The target was CheD, a probable chemoreceptor glutamine deamidase, or possibly one domain of it.

Target sequence: MTRSLSDDRPDDPADRTGSDAVADAEPTAVTGGPSADDRGRIKVGVGELAVTSEDATLTTSGLGSCVAVALVDERAGVRGLLHAMLPAGEGRTTAASRPAKYVDTGVDTLIAAIDDAGGDPRRLEARVAGGAEMLDLTDAVGPRNVERVGEVLDAAGVPIVASDVGDTVGRTVRFGPDGRLVVRAADGFERAI

Starting nanobody, numbered sequentially along the chain: QVQLVESGGGSVQAGGSLRLSCAASGNTSSLRTMGWFRQGPGKEREGVASIFIRLDTPYYTDSVKGRFTISQDNAKNTIYLQMNSLKPEDTAMYFCAGWRGYILSLSSDDGVNYWGRGTQVTVSS

Structure prediction before any mutation:
């Protein structure tokens, strides 16, 4: 019997800087400390996704031109968070091994995972953050990510009920059990959307 | 309660192949994601690959993409890691991990509910 002493739990991986934007919505500003409902944190890295039916808080950082898509079925208590980097992966070999890298395959995978976890795709509501426009781009990935999110969610019948997208600032988000997306932009304020 | 038991580790020369297995037993209907982490000598534990069990959706860390393939046999509650083109840098203790949630995240071991005891892979030059 092979033994490994695994008390050396590694530190969290370094957050990655990305960039991203989406169509405007009116955020609700929130000031305050961490939620009392948080029973743990699940970090979602760049090009990753997670779905939970428990009280965990889903978080992601480094949203430059990258986009975060937060989906909730409030009735079933199922939430999912995606951190996508690029707008279109359908038909690409890399989307088969990294579906969350792309908006289209990432959102499809997120909805499928929510469905399997007991959520109803027809009850989903989306909140979107990121998609900043980077000044030094020959191809503005942030705006393209934002546009693609709107197209994919519309085709899936999932309304975007709030967004905090665009501009030229990086963002970090938390998606807690209350179904709100708390966005911290590099310009200093947190706001719940 | 779920138990995870790895097998298939061993020694191989660089360029060779190994196939790891991880069998799950107990209340396996609760599992949604399974995967592999590894810890090399003097290194932190890192994610390698994971798979959504019910959706058959794989995910790989960049260092192994194209060389490793994760797969499953649901009838046996078992996942596999086919490791090809092995390098000395792949030398590590490989741990099976289980999640009750859908986690396509290898950037941390957050939310892992069950760990195996590990199987050693040694790649010599």
């Amino acid at each position: 019997m092979t033994r490994s002493l695994s008390d050396d739990r590694p530190d969290d991986p370094a957050d990655r800087t990305g960039s991203d934007a989406v169509a405007d919505a009116e955020p609700t500003a929130v000031t305050g400390g961490p939620s009392a409902d948080d029973r743990g944190r699940i970090k979602v890295g760049v090009g990753e996704l997670a779905v939970t039916s428990e009280d965990a808080t889903l978080t992601t950082s480094g949203l430059g031109s990258c986009v975060a898509v937060a989906l909730v079925d409030e009735r079933a208590g199922v939430r999912g968070l995606l951190h996508a980097m690029l707008p279109a992966g359908e038909g690409r070999t890399t989307a088969a091994s990294r579906p969350a890298k792309y908006v289209d395959t990432g959102v499809d995978t997120l909805i499928a995972a929510i469905d399997d976890a007991g959520g109803d795709p027809r009850r989903l509501e989306a909140r979107v953050a990121g998609g900043a426009e980077m000044l030094d781009l020959t191809d503005a990935v942030g705006p393209r990510n934002v546009e693609r999110v709107g197209e994919v969610l519309d085709a899936a019948g999932v309304p975007i009920v709030a967004s905090d997208v665009g501009d030229t600032v990086g963002r970090t988000v938390r998606f807690g059990p209350d179904g709100r997306l708390v966005v911290r932009a590099a310009d200093g304020f947190e706001r719940a959307i | 309660q779920v138990q995870l038991v790895e097998s298939g580790g061993g020694s191989v020369q660089a360029g060779g192949s190994l196939r790891l297995s991880c069998a799950a037993s107990g209340n396996t209907s609760s599992l949604r994601t399974m995967g592999w982490f590894r810890q090399g000598p003097g290194k932190e534990r890192e994610g390698v690959a994971s798979i959504f069990i019910r959706l058959d959706t794989p995910y790989y860390t960049d260092s192994v993409k194209g060389r490793f393939t994760i797969s499953q046999d649901n009838a046996k509650n078992t996942i596999y890691l086919q490791m090809n083109s092995l390098k000395p840098e792949d030398t590590a203790m490989y741990f099976c991990a289980g999640w009750r949630g859908y986690i396509l995240s290898l950037s941390s071991d957050d939310g892992v509910n069950y760990w195996g005891r590990g199987t050693q892979v040694t790649v010599s030059s």

The site combined target strands (including Glu48 to Thr52), neighbouring loops and a helical face bearing Ala113 and Asp116. All structures and binding effects here were computed, not measured.

## Candidate 1

I103V left predicted binding essentially unchanged. In CDR3, Ile103 had packed against the target's Ile42, while the shorter valine only grazed Leu49 and Ala50 in a shifted pose. That packing seemed dispensable, and the starting design remained the current lead.

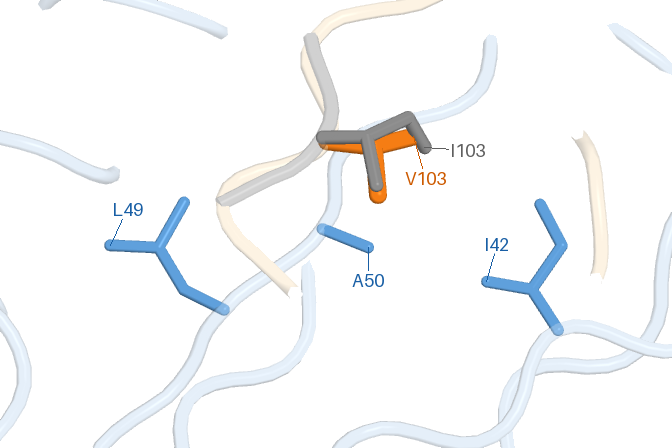
I103V near target Ile42, Leu49 and Ala50, with the old side chain gray, the new one orange and target residues blue. The close-ups each come from a single predicted structure, whose polar contacts are dashed; the text counts only contacts that most of the models share.

## Candidate 2

Y59L had a neutral predicted effect and was not kept. CDR2's Tyr59 had hydrogen-bonded to the target's Glu48 and packed against it and Arg98. Leucine, lacking a hydroxyl, retained only the Arg98 contact, apparently at little cost.

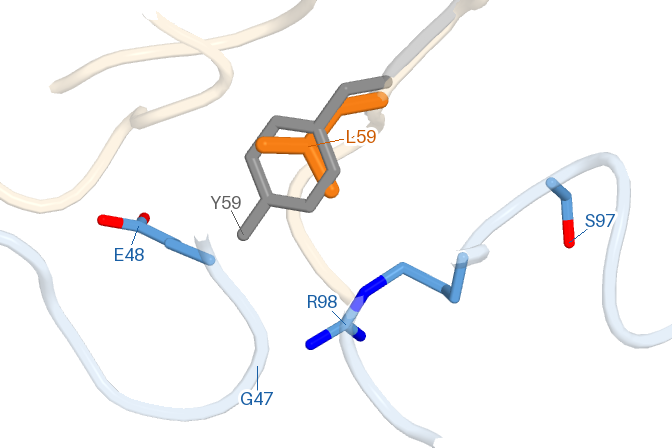
Y59L near target Glu48 and Arg98.

## Candidate 3

Together, Y59R, I103L and D110E sharply reduced predicted binding. They altered the binder residues touching target Glu48, Arg98, Ile42 and the Lys43 backbone. No reliable pose emerged, so the contacts could not explain the loss.

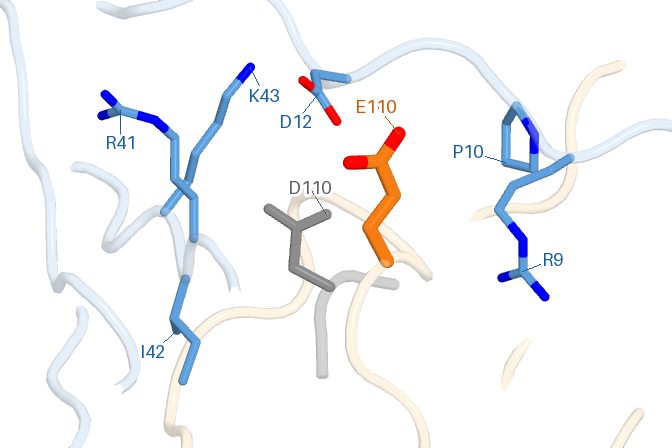
D110E overlaid on the earlier pose, near target Arg41, Ile42 and Lys43.

## Candidate 4

With L104T, predicted binding stayed about level, and the current lead stood. Threonine gave up leucine's packing on the target's Leu49 but touched Glu48 and kept the backbone-to-backbone hydrogen bond with Leu49. That main-chain pairing may have mattered more than the hydrophobic contact.

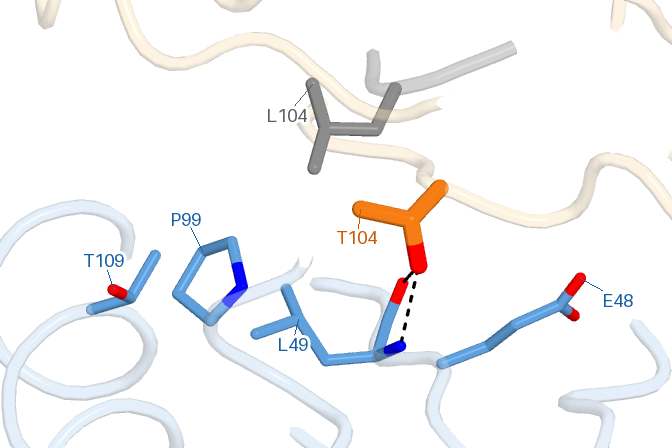
L104T near target Glu48 and Leu49.

## Candidate 5

Y102L, L104V and S105N produced a predicted loss. The original CDR3 residues had lain along the target strand at Val51, Leu49 and Glu48, with binder Tyr102 also reaching the helix. Without a dependable pose, no single change could be blamed.

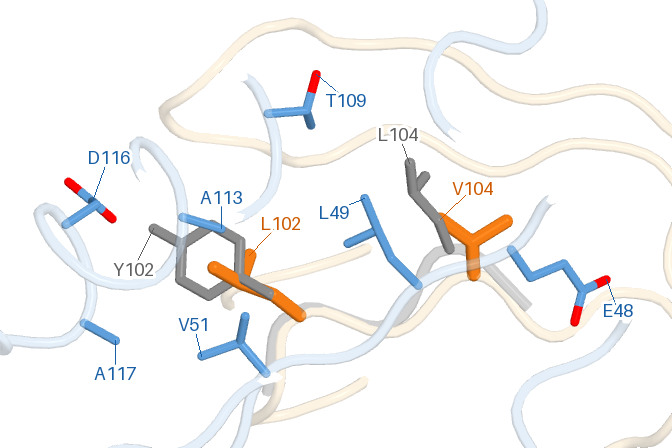
Y102L and L104V overlaid on the earlier pose, near target Leu49, Val51 and Asp116.

## Candidate 6

The predicted effect of G101K with Y102A was negative. Binder Gly101 had only brushed the target's Val51, whereas Tyr102 had packed between strand and helix. Alanine would fill less of that space, but the pose was too uncertain to establish a cause.

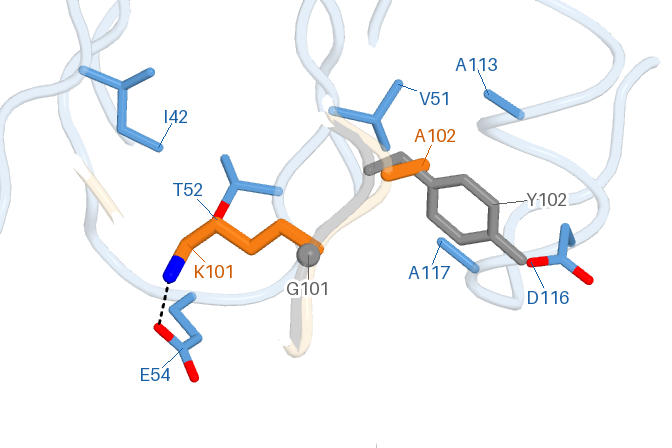
G101K and Y102A near target Val51, Glu54 and Asp116.

## Candidate 7

P58S with Y102P improved predicted binding, giving a new current lead. Binder position 58 made little contact before or after. Pro102 lost tyrosine's contacts with the target's Asp116 but kept the backbone bond to Val51 and packing on Val51, Ala113 and Ala117. Its rigid ring may have steadied CDR3 against this nonpolar patch, though neither change was tested alone.

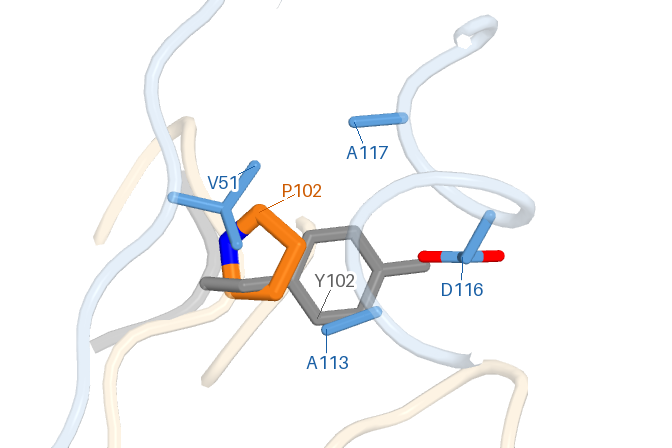
Y102P near target Val51, Ala113, Asp116 and Ala117.

## Candidate 8

G101E brought a large predicted gain and was carried forward. Where glycine had offered almost nothing, glutamate packed on the target's Thr52 and hydrogen-bonded to Thr52 and Ser53, including the Ser53 backbone. A carboxylate accepts hydrogen bonds well, which probably outweighed repulsion from the target's nearby Glu54.

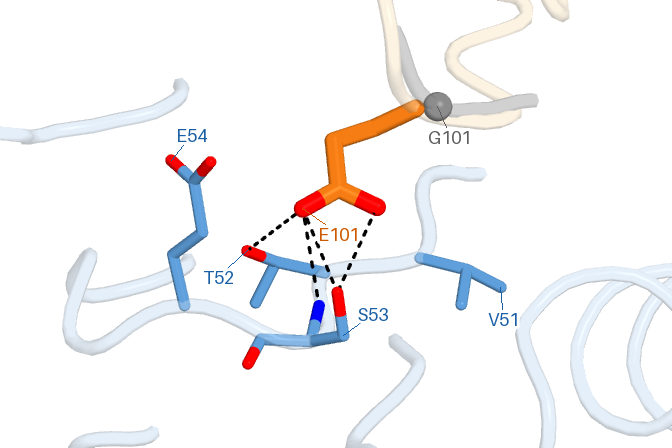
G101E near target Thr52, Ser53 and Glu54, with the old binder overlaid on the new pose.

## Candidate 9

Predicted binding was reduced by S105R. Serine had hydrogen-bonded to the target's Glu48; arginine still packed there but bonded to the Lys43 backbone instead. The pose shifted and binder Phe52, Thr57 and Asp110 lost packing contacts, suggesting that the longer side chain fitted poorly in this setting.

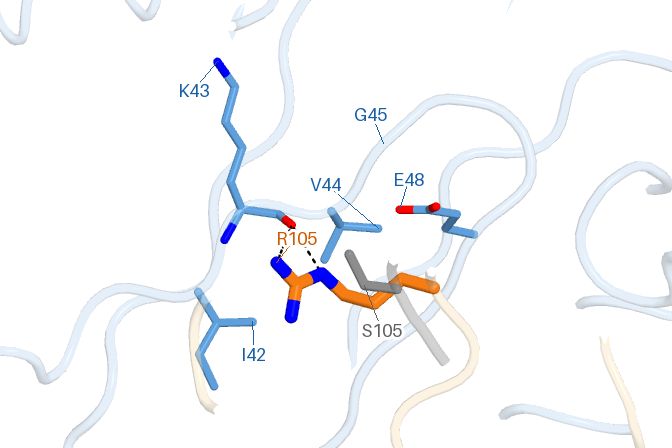
S105R near target Lys43 and Glu48.

## Candidate 10

The modelled interface improved with T57I, which joined the current lead. This CDR2 position moved from the target's Pro99 to Thr109, while binder Leu104 picked up Pro99 and Phe52 gained packing on Leu49. The larger, nonpolar isoleucine plausibly filled this area better.

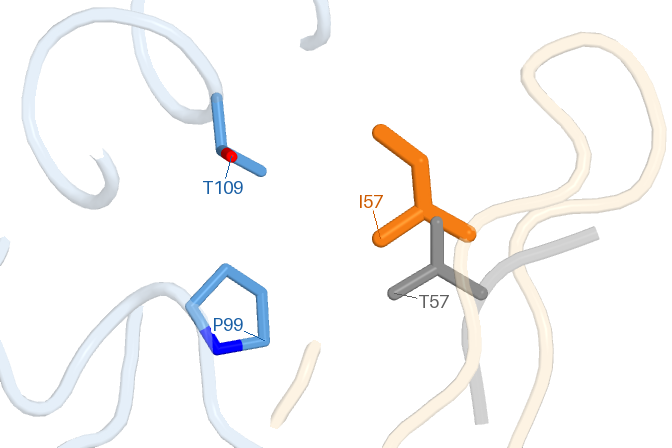
T57I near target Pro99 and Thr109.

## Candidate 11

E101V plus L104V greatly reduced predicted binding. Val101 packed on the target's Val51 but could not reproduce glutamate's hydrogen bonds to Thr52 and Ser53. Val104 kept its Leu49 contacts but lost Pro99. The missing polar bonds were a likely cause, although both changes may have contributed.

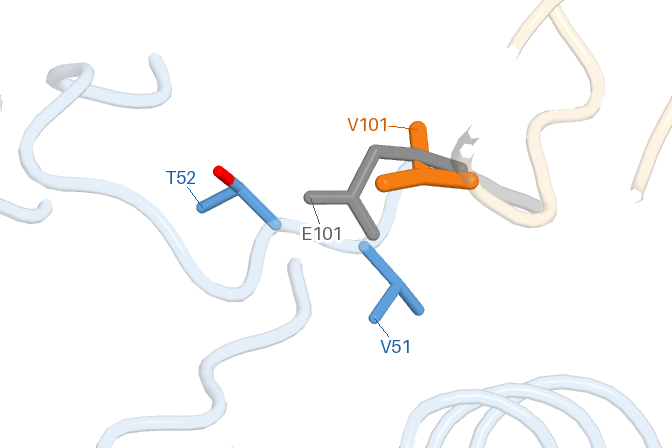
E101V near target Val51 and Thr52, with the old binder overlaid on the new pose.

## Candidate 12

S105R, now in the Ile57 background, caused a large predicted loss. Arginine replaced serine's hydrogen bond to the target's Glu48 with a salt bridge and added packing on Ile42. However, binder Tyr59 lost its Glu48 bond and Asp110 its Ile42 contact, so the salt bridge may have come at the expense of neighbouring interactions.

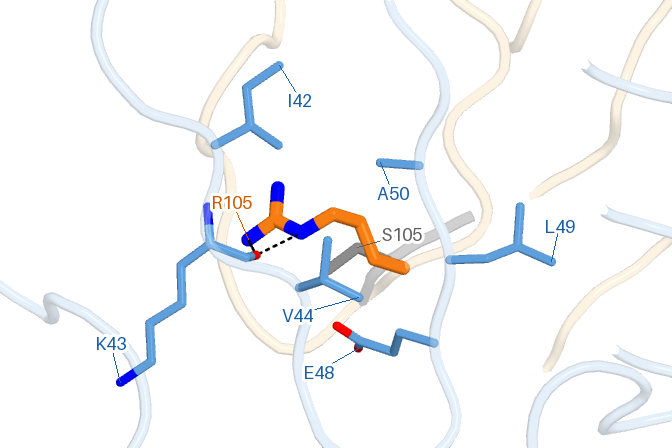
S105R near target Ile42, Lys43 and Glu48, with the old binder overlaid on the new pose.

## Candidate 13

Combining F52I, I103V and S105R improved predicted binding, and this became the current lead. Ile52 lost phenylalanine's packing on target Leu49 and Ala113, and Val103 kept Ala50 but released Ile42. Arg105 left serine's partner, Glu48, and packed on Ile42 and Ala50 while retaining the Lys43 backbone bond. Since S105R alone had caused predicted losses, the smaller valine perhaps made room for it, but the changes were not separated in this background.

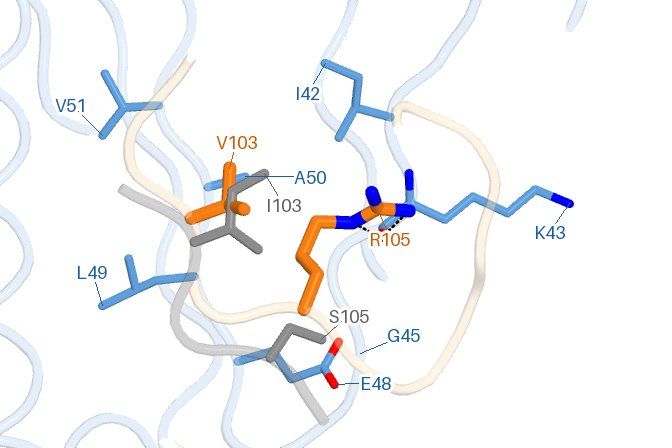
S105R and I103V near target Ile42, Lys43 and Ala50.

## Candidate 14

With R32T, R54S and L104Y, the modelled interface deteriorated severely. The arginines, in CDR1 and CDR2, had formed salt bridges with the target's Asp116, and Leu104 had packed on Leu49 and Pro99. Lost charge pairing or crowding by tyrosine could have been responsible, but no trustworthy pose was available to tell.

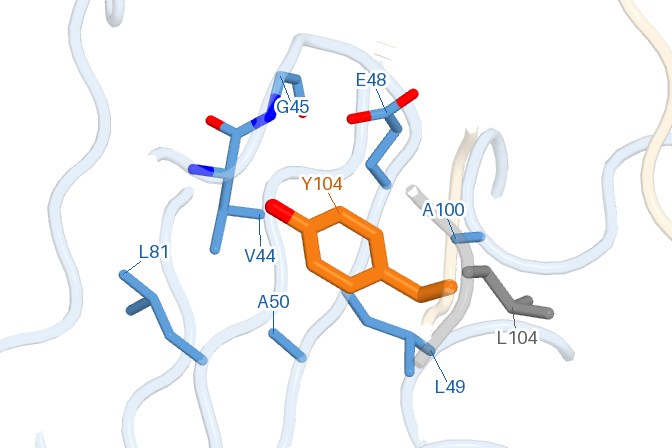
L104Y overlaid on the earlier pose, near target Glu48, Leu49 and Ala50.

## Candidate 15

E101F and S107N had a strongly negative predicted effect. Glu101's hydrogen bonds to the target's Ser53 and Ser107's to Glu48 disappeared, and the nanobody took a different pose. Phe101 lay against target Pro121 and Arg122, while Asn107 found no stable partner. The replaced polar residues had probably helped hold CDR3 in register.

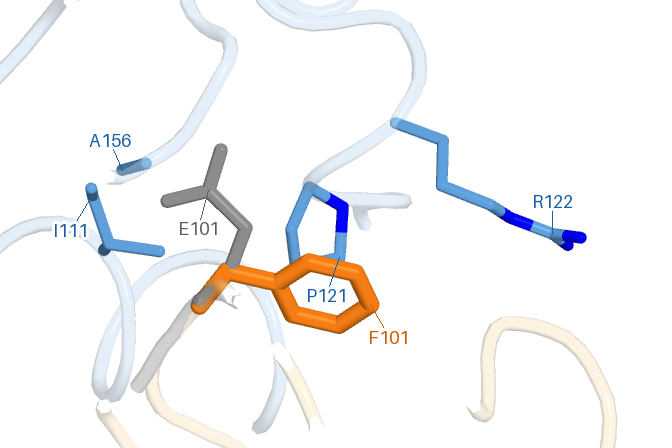
E101F near target Pro121 and Arg122, with the old binder overlaid on the new pose.

## The overall best

Candidate 13 finished best, carrying F52I, T57I, P58S, G101E, Y102P, I103V and S105R. Its interface was confidently modelled, and predicted binding was greatly improved over the start.

Final sequence: QVQLVESGGGSVQAGGSLRLSCAASGNTSSLRTMGWFRQGPGKEREGVASIIIRLDISYYTDSVKGRFTISQDNAKNTIYLQMNSLKPEDTAMYFCAGWREPVLRLSSDDGVNYWGRGTQVTVSS

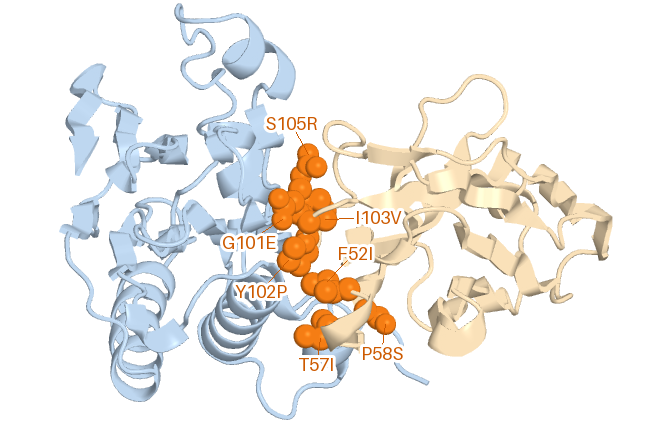
The final complex, with the target pale blue, the binder pale orange and side chains that differ from the start as orange spheres.

The predictions favored a CDR3 whose backbone paired with the target's Leu49 and Val51 at binder positions 104 and 102. The clearest side-chain preference was glutamate at 101, hydrogen-bonding to target Ser53. Nonpolar packing suited binder Ile57 against target Thr109, and Pro102 against Val51, Ala113 and Ala117. Around that core, the best design kept binder Ser107 and Tyr59 bonded to target Glu48, Arg32 and Arg54 paired with Asp116, and Asp62 paired with Arg98, though only Tyr59 was tested alone, and it tolerated leucine.

The predictions argued against combinations that put hydrophobic residues at binder position 101 or removed the arginines facing target Asp116. They also disfavored arginine at 105 on its own, favoring it only alongside Val103 and Ile52.